# Substitutions in a nanobody against a putative transcriptional regulator

The target is a putative transcriptional regulator with C-terminal CBS domains, from Alphaproteobacteria.

Target sequence, possibly a single domain: MDMRKLVGRNARKIREKAGLTQEQLAEISGFSQQYISGLEKGRRNPTIVTLYELASALRVNHVELVRPDEQD

Starting nanobody, numbered sequentially along the chain: EVQLVESGGGLVQPGGSLRLSCAASGFTISSYTMSWVRQAPGKGLEWIGRIRPDGSTKYNPSLKSLVTISRDNSKNTLYLQMNSLRAEDTATYYCAKIPERESDDEHIDGALLYWGQGTTVTVSS

Folding the sequences together gives this model.
Amino acid sequence: MDMRKLVGRNARKIREKAGLTQEQLAEISGFSQQYISGLEKGRRNPTIVTLYELASALRVNHVELVRPDEQD
Amino acid sequence: EVQLVESGGGLVQPGGSLRLSCAASGFTISSYTMSWVRQAPGKGLEWIGRIRPDGSTKYNPSLKSLVTISRDNSKNTLYLQMNSLRAEDTATYYCAKIPERESDDEHIDGALLYWGQGTTVTVSS
Repeated sequence: MDMRKLVGRNARKIREKAGLTQEQLAEISGFSQQYISGLEKGRRNPTIVTLYELASALRVNHVELVRPDEQD
Repeated sequence: EVQLVESGGGLVQPGGSLRLSCAASGFTISSYTMSWVRQAPGKGLEWIGRIRPDGSTKYNPSLKSLVTISRDNSKNTLYLQMNSLRAEDTATYYCAKIPERESDDEHIDGALLYWGQGTTVTVSS
């Protein structure tokens, strides 16, 4: 299991469910759109603090970003 | 301690106008980018827009003709003016203090993202 890919899939699913584009999430979170894109592709290794901040912008608990994929 | 308290929500008839307030404490509102975001019942988030410290604004293109973000620095208060309200504008409206970052991967000790508690707007005849 690659945790970076897991976090990336969770972040993308949560963002899409929230109805936000990557640019809009960037506006809320203060992260660049490029960072968000790379994170969703599993190309970033975020810190625990980064996960908390991203989850706060998505208005979910940060546990959801590391939750094992229950579908597919 | 950072606090954001939205107010001014309520019941409004279609076609009406409403101004929401976001009273900030624990920081100077003009030093940070501030955003408005809404969430309709059972739906996701909708980013409305933001105002930067220099006063420049940016809006969600789908809402930009209907909303205006402003602030009163002497009252440390952010505003959202909404016009021509429709039933689909029924939502809880949040203000947010947006963090500043120097680098996406390098954590500079900056302010965290803070959300207000929200104020509810209902557009119904």

All structures and binding effects here are computed predictions, not experimental measurements.

## Design 1: R101V

In the presence of R101V, predicted binding to the target is enhanced. In the binder's CDR3, R101 lies against target G30 and F31 and forms a salt bridge with E53. Valine keeps the packing and gives up the bridge.

The rest of the loop adjusts: binder D104 trades its hydrogen bonds to target S32 for a salt bridge with R44, H107 meets target F31, and the L113 backbone bonds to target E53. The benefit may come from these shifts more than from valine itself. This design becomes the running best.

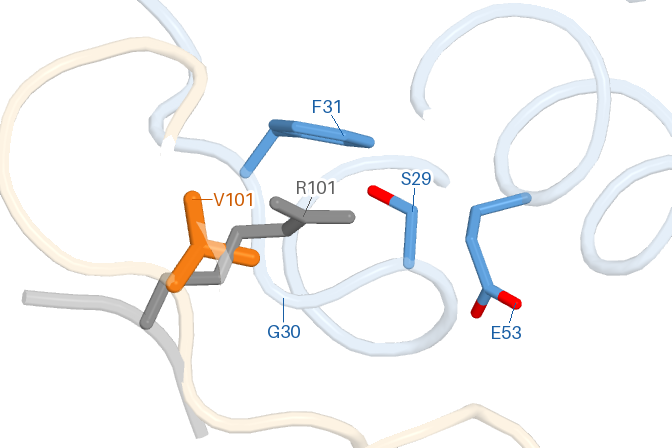
R101V beside target S29, G30, F31 and E53, with the old side chain gray, the new one orange and target residues blue. Only one of the repeated predictions is pictured each time, with dashes for its possible hydrogen bonds; the text goes by what most predictions agree on, which may be fewer bonds.

## Design 2: L113Y

Relative to the running best, L113Y is predicted to strongly disfavor complex formation. L113, late in CDR3, rests on S56 and A57 of a target helix. With tyrosine, the binder cannot be placed reliably, so there are no new contacts to read. The ring may simply be too large for the site. Leucine stays.

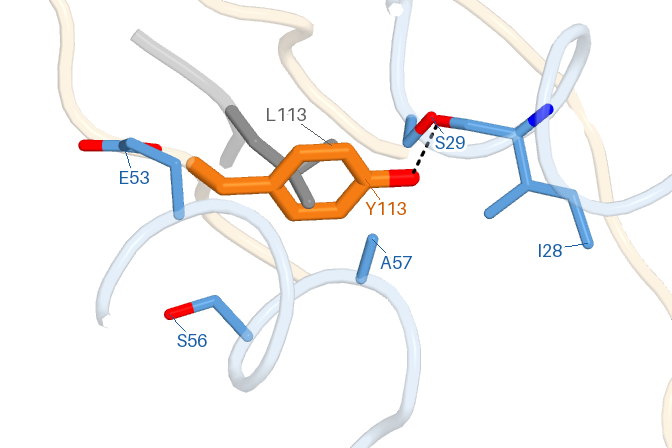
L113Y with target I28, S29, E53, S56 and A57.

## Design 3: D105G/H107P

Introducing D105G/H107P into CDR3 increases the binder's predicted affinity. D105 lies against target Y35, whereas glycine makes a backbone hydrogen bond to T50. H107 touches target F31 and E53, whereas proline sits on V49. Between them, binder E106 gains a hydrogen bond to target T47, while D104 lets go of target Y35 and R44.

Glycine frees a backbone and proline restrains it, so together they plausibly reshape the loop toward target T47, V49 and T50. Neither can be credited alone, and both are carried forward.

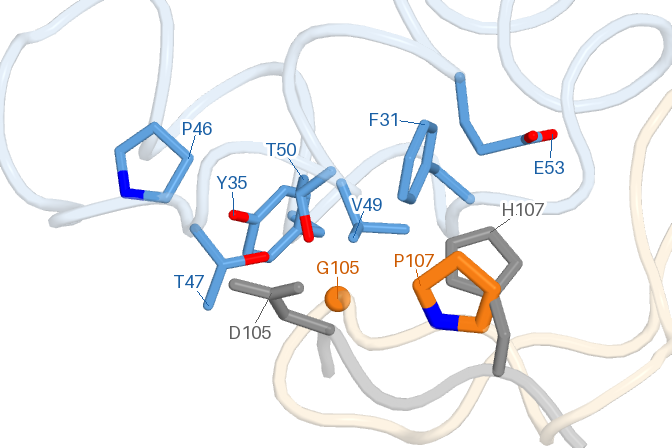
D105G/H107P among target residues including F31, Y35, T47, V49, T50 and E53.

## Design 4: L113Y

Computationally, the binder carrying L113Y binds very unfavorably compared with the new running best. This time there is a structure to interpret. Tyrosine keeps leucine's contacts with target E53, S56 and A57, and reaches further to touch I28 and S29 and hydrogen-bond to the I28 backbone.

Meanwhile, binder I98 and W115 come off target I28, and P99 comes off S29. The larger side chain seems to win its contacts by displacing its neighbors, and it is not kept.

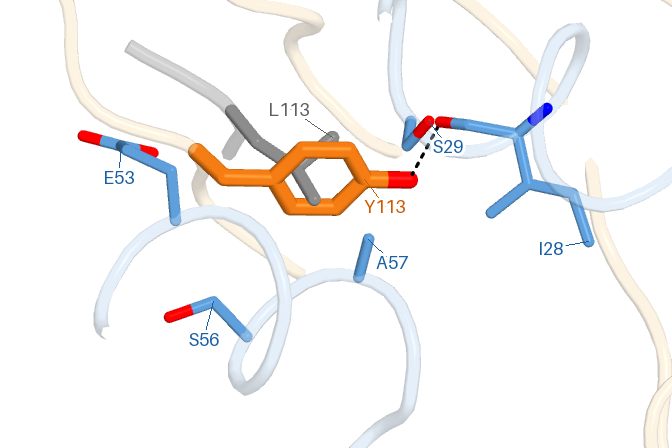
L113Y beside target I28, S29, E53, S56 and A57.

## Design 5: I98H

Following I98H, the modelled complex shows severely impaired binding. I98, early in CDR3, makes a hydrophobic contact with target I28. Histidine replaces it with a hydrogen bond to the target E27 backbone. Further along, binder G105 loses its bond to target T50 and P107 picks up F31. One polar bond is probably poor compensation for uncovering a hydrophobic side chain. Isoleucine is retained.

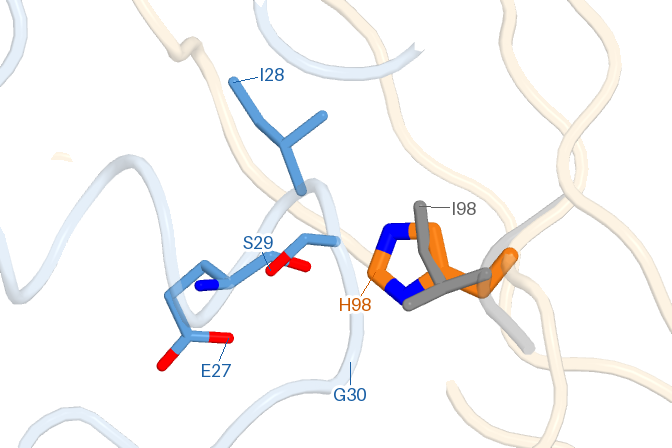
I98H with target E27, I28, S29 and G30.

## Design 6: G105Q

With G105Q present, predicted binding appears unaffected. Glutamine makes the same backbone hydrogen bond to target T50 as glycine, and its side chain adds no contact. This suggests that the loop does not depend on glycine's special flexibility here. The running best keeps G105.

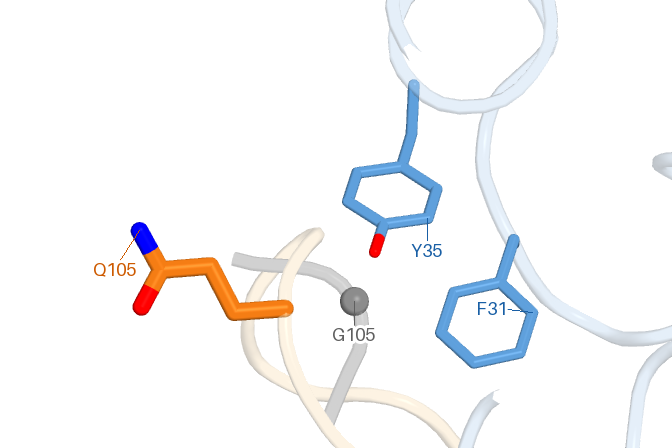
G105Q near target F31 and Y35.

## Design 7: I108K

Relative to the running best, I108K seems to leave modelled complex formation unaffected. Neither side chain holds a lasting contact with the target from this CDR3 position, which is probably why a hydrophobic residue can give way to a charged one. The substitution is not carried forward.

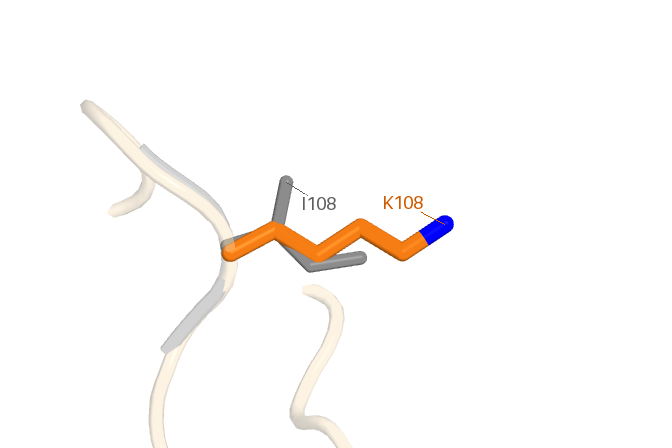
I108K, with no target residue close enough to be drawn.

## Design 8: E106Q

Introducing E106Q decreases the binder's predicted affinity. This CDR3 glutamate lies against target T47 and hydrogen-bonds to it. Glutamine instead settles on target F31 and Y35 and bonds to Y35 and T50.

Its neighbors shift too: binder G105 switches from target T50 to the S32 backbone, P107 moves from V49 to F31, and V101 loses F31. Although the two side chains are nearly the same size, the carboxylate appears to hold the loop in a better position. E106 stays.

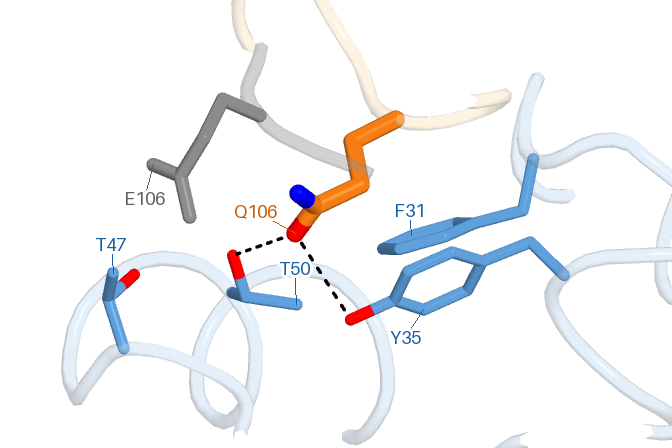
E106Q with target F31, Y35, T47 and T50.

## Design 9: K58D

The binder carrying K58D is computed to bind far less favorably than the running best. K58, in CDR2, forms salt bridges with target E23 and E27, a helical turn apart. Aspartate makes neither and is presumably repelled by the pair.

The framework is disturbed as well: binder V37 leaves target I28, and L45 shifts onto I28, losing L20 and its backbone bond to A18. New CDR3 contacts with target R44 and Y35 do not make up the loss, and lysine is kept.

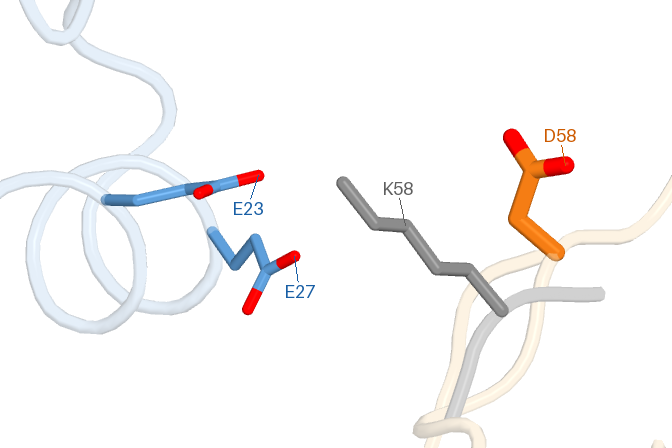
K58D with target E23 and E27.

## Design 10: R50K

Following R50K, the complex shows essentially unchanged predicted binding. Lysine preserves this CDR2 position's salt bridge with target E27 and also lies against that residue. Either positive side chain seems to serve, and the running best keeps arginine.

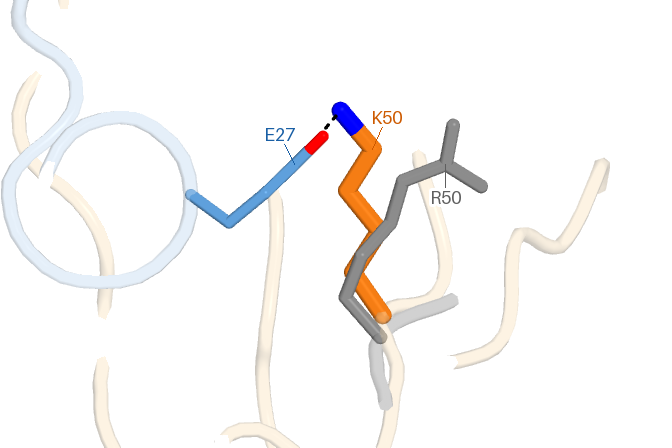
R50K beside target E27.

## Design 11: V101R

In the presence of V101R, modelled binding is enhanced. Arginine keeps valine's contacts with target G30 and F31, adds a hydrogen bond to the S29 backbone, and lies along E53 while forming a salt bridge with it. Binder P99, G105 and P107 lose their respective contacts with target S29, T50 and V49.

This reverses the first substitution, but in a loop that now carries D105G/H107P. The starting arginine has neither the S29 bond nor the packing against E53, so the altered loop may seat it better. This design becomes the running best.

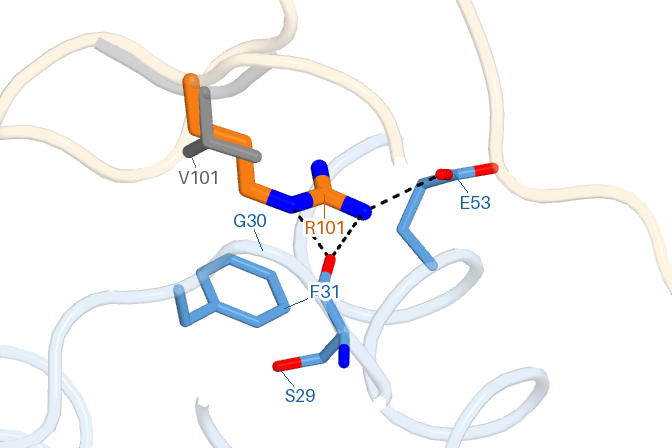
V101R with target S29, G30, F31 and E53.

## Design 12: A111D/L112F

Against the running best, A111D/L112F is expected to leave complex formation unaffected. CDR3 position 111 makes no persistent target contact as alanine or aspartate, and phenylalanine at 112 leans on target E53 just as leucine does. The larger ring finds no new partner, and the pair is not adopted.

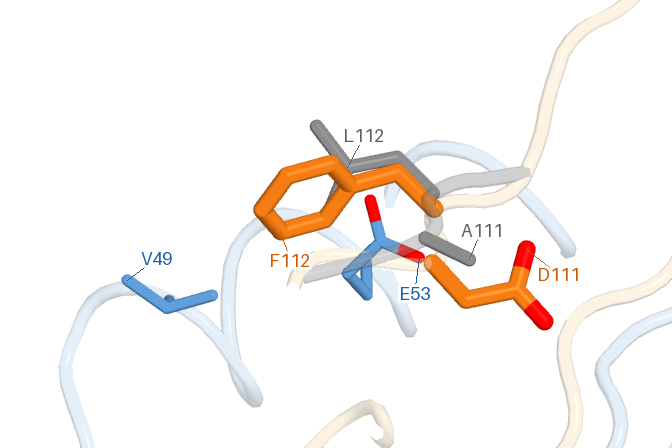
A111D/L112F near target V49 and E53.

## Design 13: E102D

Introducing E102D leaves predicted affinity about the same. Neither acid engages the target steadily from this CDR3 position. Binder D104 regains its salt bridge with target R44 without evident benefit, which suggests that this bridge contributes little. E102 remains.

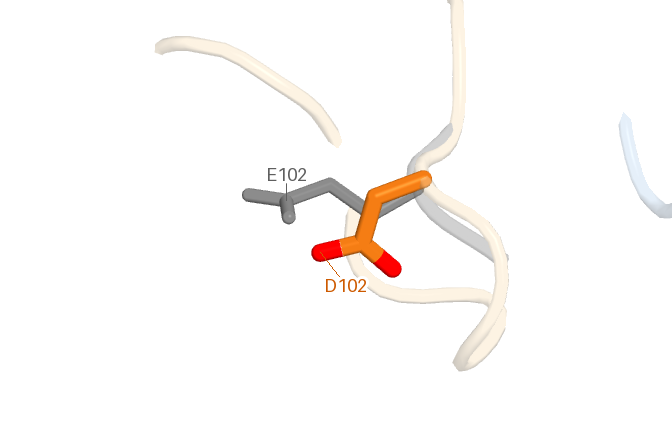
E102D, with no target residue near enough to be shown.

## Design 14: I98D

Computationally, the binder carrying I98D binds much worse than the running best. Isoleucine covers target I28, while the aspartate variant gives no trustworthy arrangement of the complex. Contacts therefore cannot explain the result, though burying a charge against a hydrophobic side chain would be costly. The substitution is dropped.

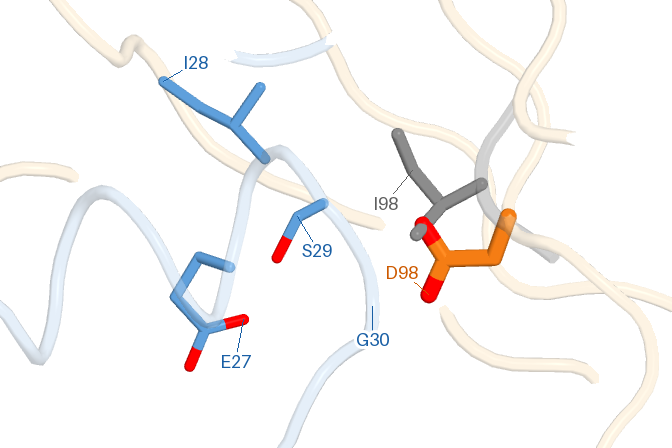
I98D with target E27, I28, S29 and G30.

## Design 15: I98H

Following I98H, now alongside R101, predicted binding is again severely impaired. Histidine once more exchanges the packing on target I28 for a hydrogen bond to the E27 backbone. Binder R101 also stops lying against target E53, and E106 against T47. The same exchange in two backgrounds, together with I98D, points to a need for nonpolar packing here. I98 stays.

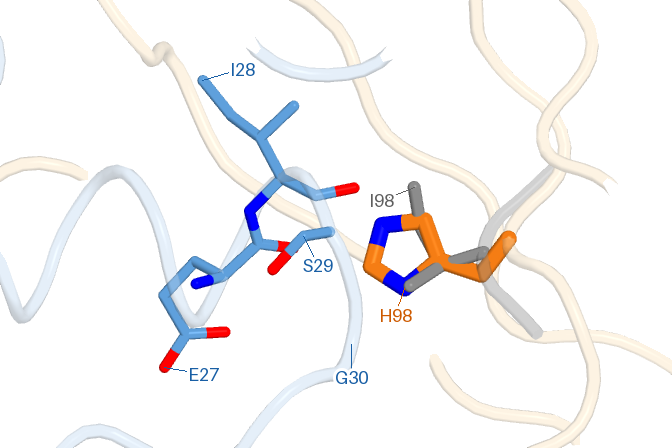
I98H beside target E27, I28, S29 and G30.

## Design 16: R101S

In the presence of R101S, predicted binding is greatly diminished. All of arginine's contacts with target S29, G30, F31 and E53 give way to a hydrogen bond to the G30 backbone. Binder E106 moves from target T47 to Y35 and G105 bonds to the S32 backbone, much as with E106Q.

Valine also lacks the salt bridge yet is tolerated, so lost charge is unlikely to be the whole explanation. Serine is probably too small and polar to cover G30 and F31. Arginine is kept.

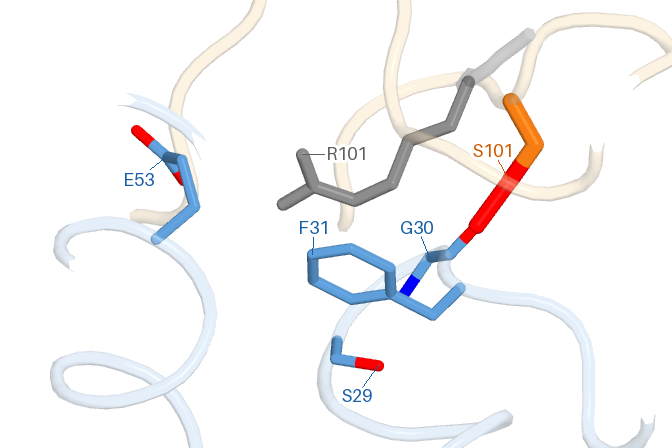
R101S with target S29, G30, F31 and E53.

## Design 17: L113N

Relative to the running best, L113N is predicted to disfavor complex formation sharply. Asparagine hydrogen-bonds to the target I28 backbone, but loses leucine's packing on S56 and A57 and its backbone bond to E53. The two residues are similar in size, so polarity is the likely problem, whereas with tyrosine it seems to be bulk. Leucine is retained.

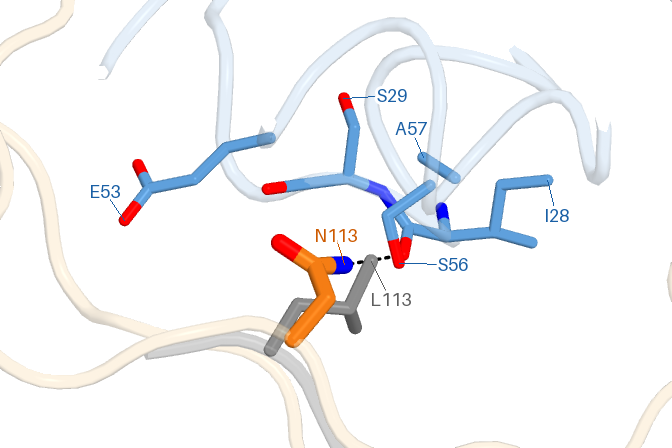
L113N with target I28, S29, E53, S56 and A57.

## The overall best

Design 11 is the best of the series, and its predicted binding is far better than that of the starting nanobody. Since position 101 returns to arginine, it differs from the start only by D105G/H107P. Its interface is modelled with confidence.

Final sequence: EVQLVESGGGLVQPGGSLRLSCAASGFTISSYTMSWVRQAPGKGLEWIGRIRPDGSTKYNPSLKSLVTISRDNSKNTLYLQMNSLRAEDTATYYCAKIPERESDGEPIDGALLYWGQGTTVTVSS

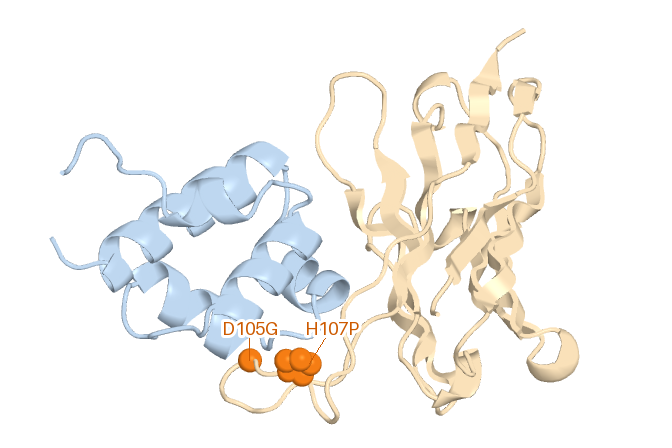
The whole final complex, with the target pale blue, the binder pale orange and the D105G/H107P positions as orange spheres.

## What this target wants from a binder

The predictions favor a close nonpolar fit around target I28, S56 and A57. Binder V37, W47, I98 and W115 surround I28, L113 covers S56 and A57, and L45 adds a backbone bond to target A18. Those framework positions are not varied here, but 98 and 113 both do best with a medium-sized aliphatic side chain. Polar or bulkier replacements fare much worse, even when they add hydrogen bonds.

Beside that patch, the models favor positive residues at binder 50 and 58, facing target E23 and E27. Arginine or lysine works at 50, and an acid at 58 should be avoided.

In CDR3, they favor a side chain at 101 that can cover target G30 and F31, which serine does not. With G105 and P107 in place, arginine is preferred and also reaches target E53, while glutamate at 106 holds target T47. Binder positions 102, 108, 111 and 112 tolerate the substitutions tried but offer no predicted gain. Because the preference at 101 changes with its neighbors, a substitution there is worth reassessing whenever the loop changes.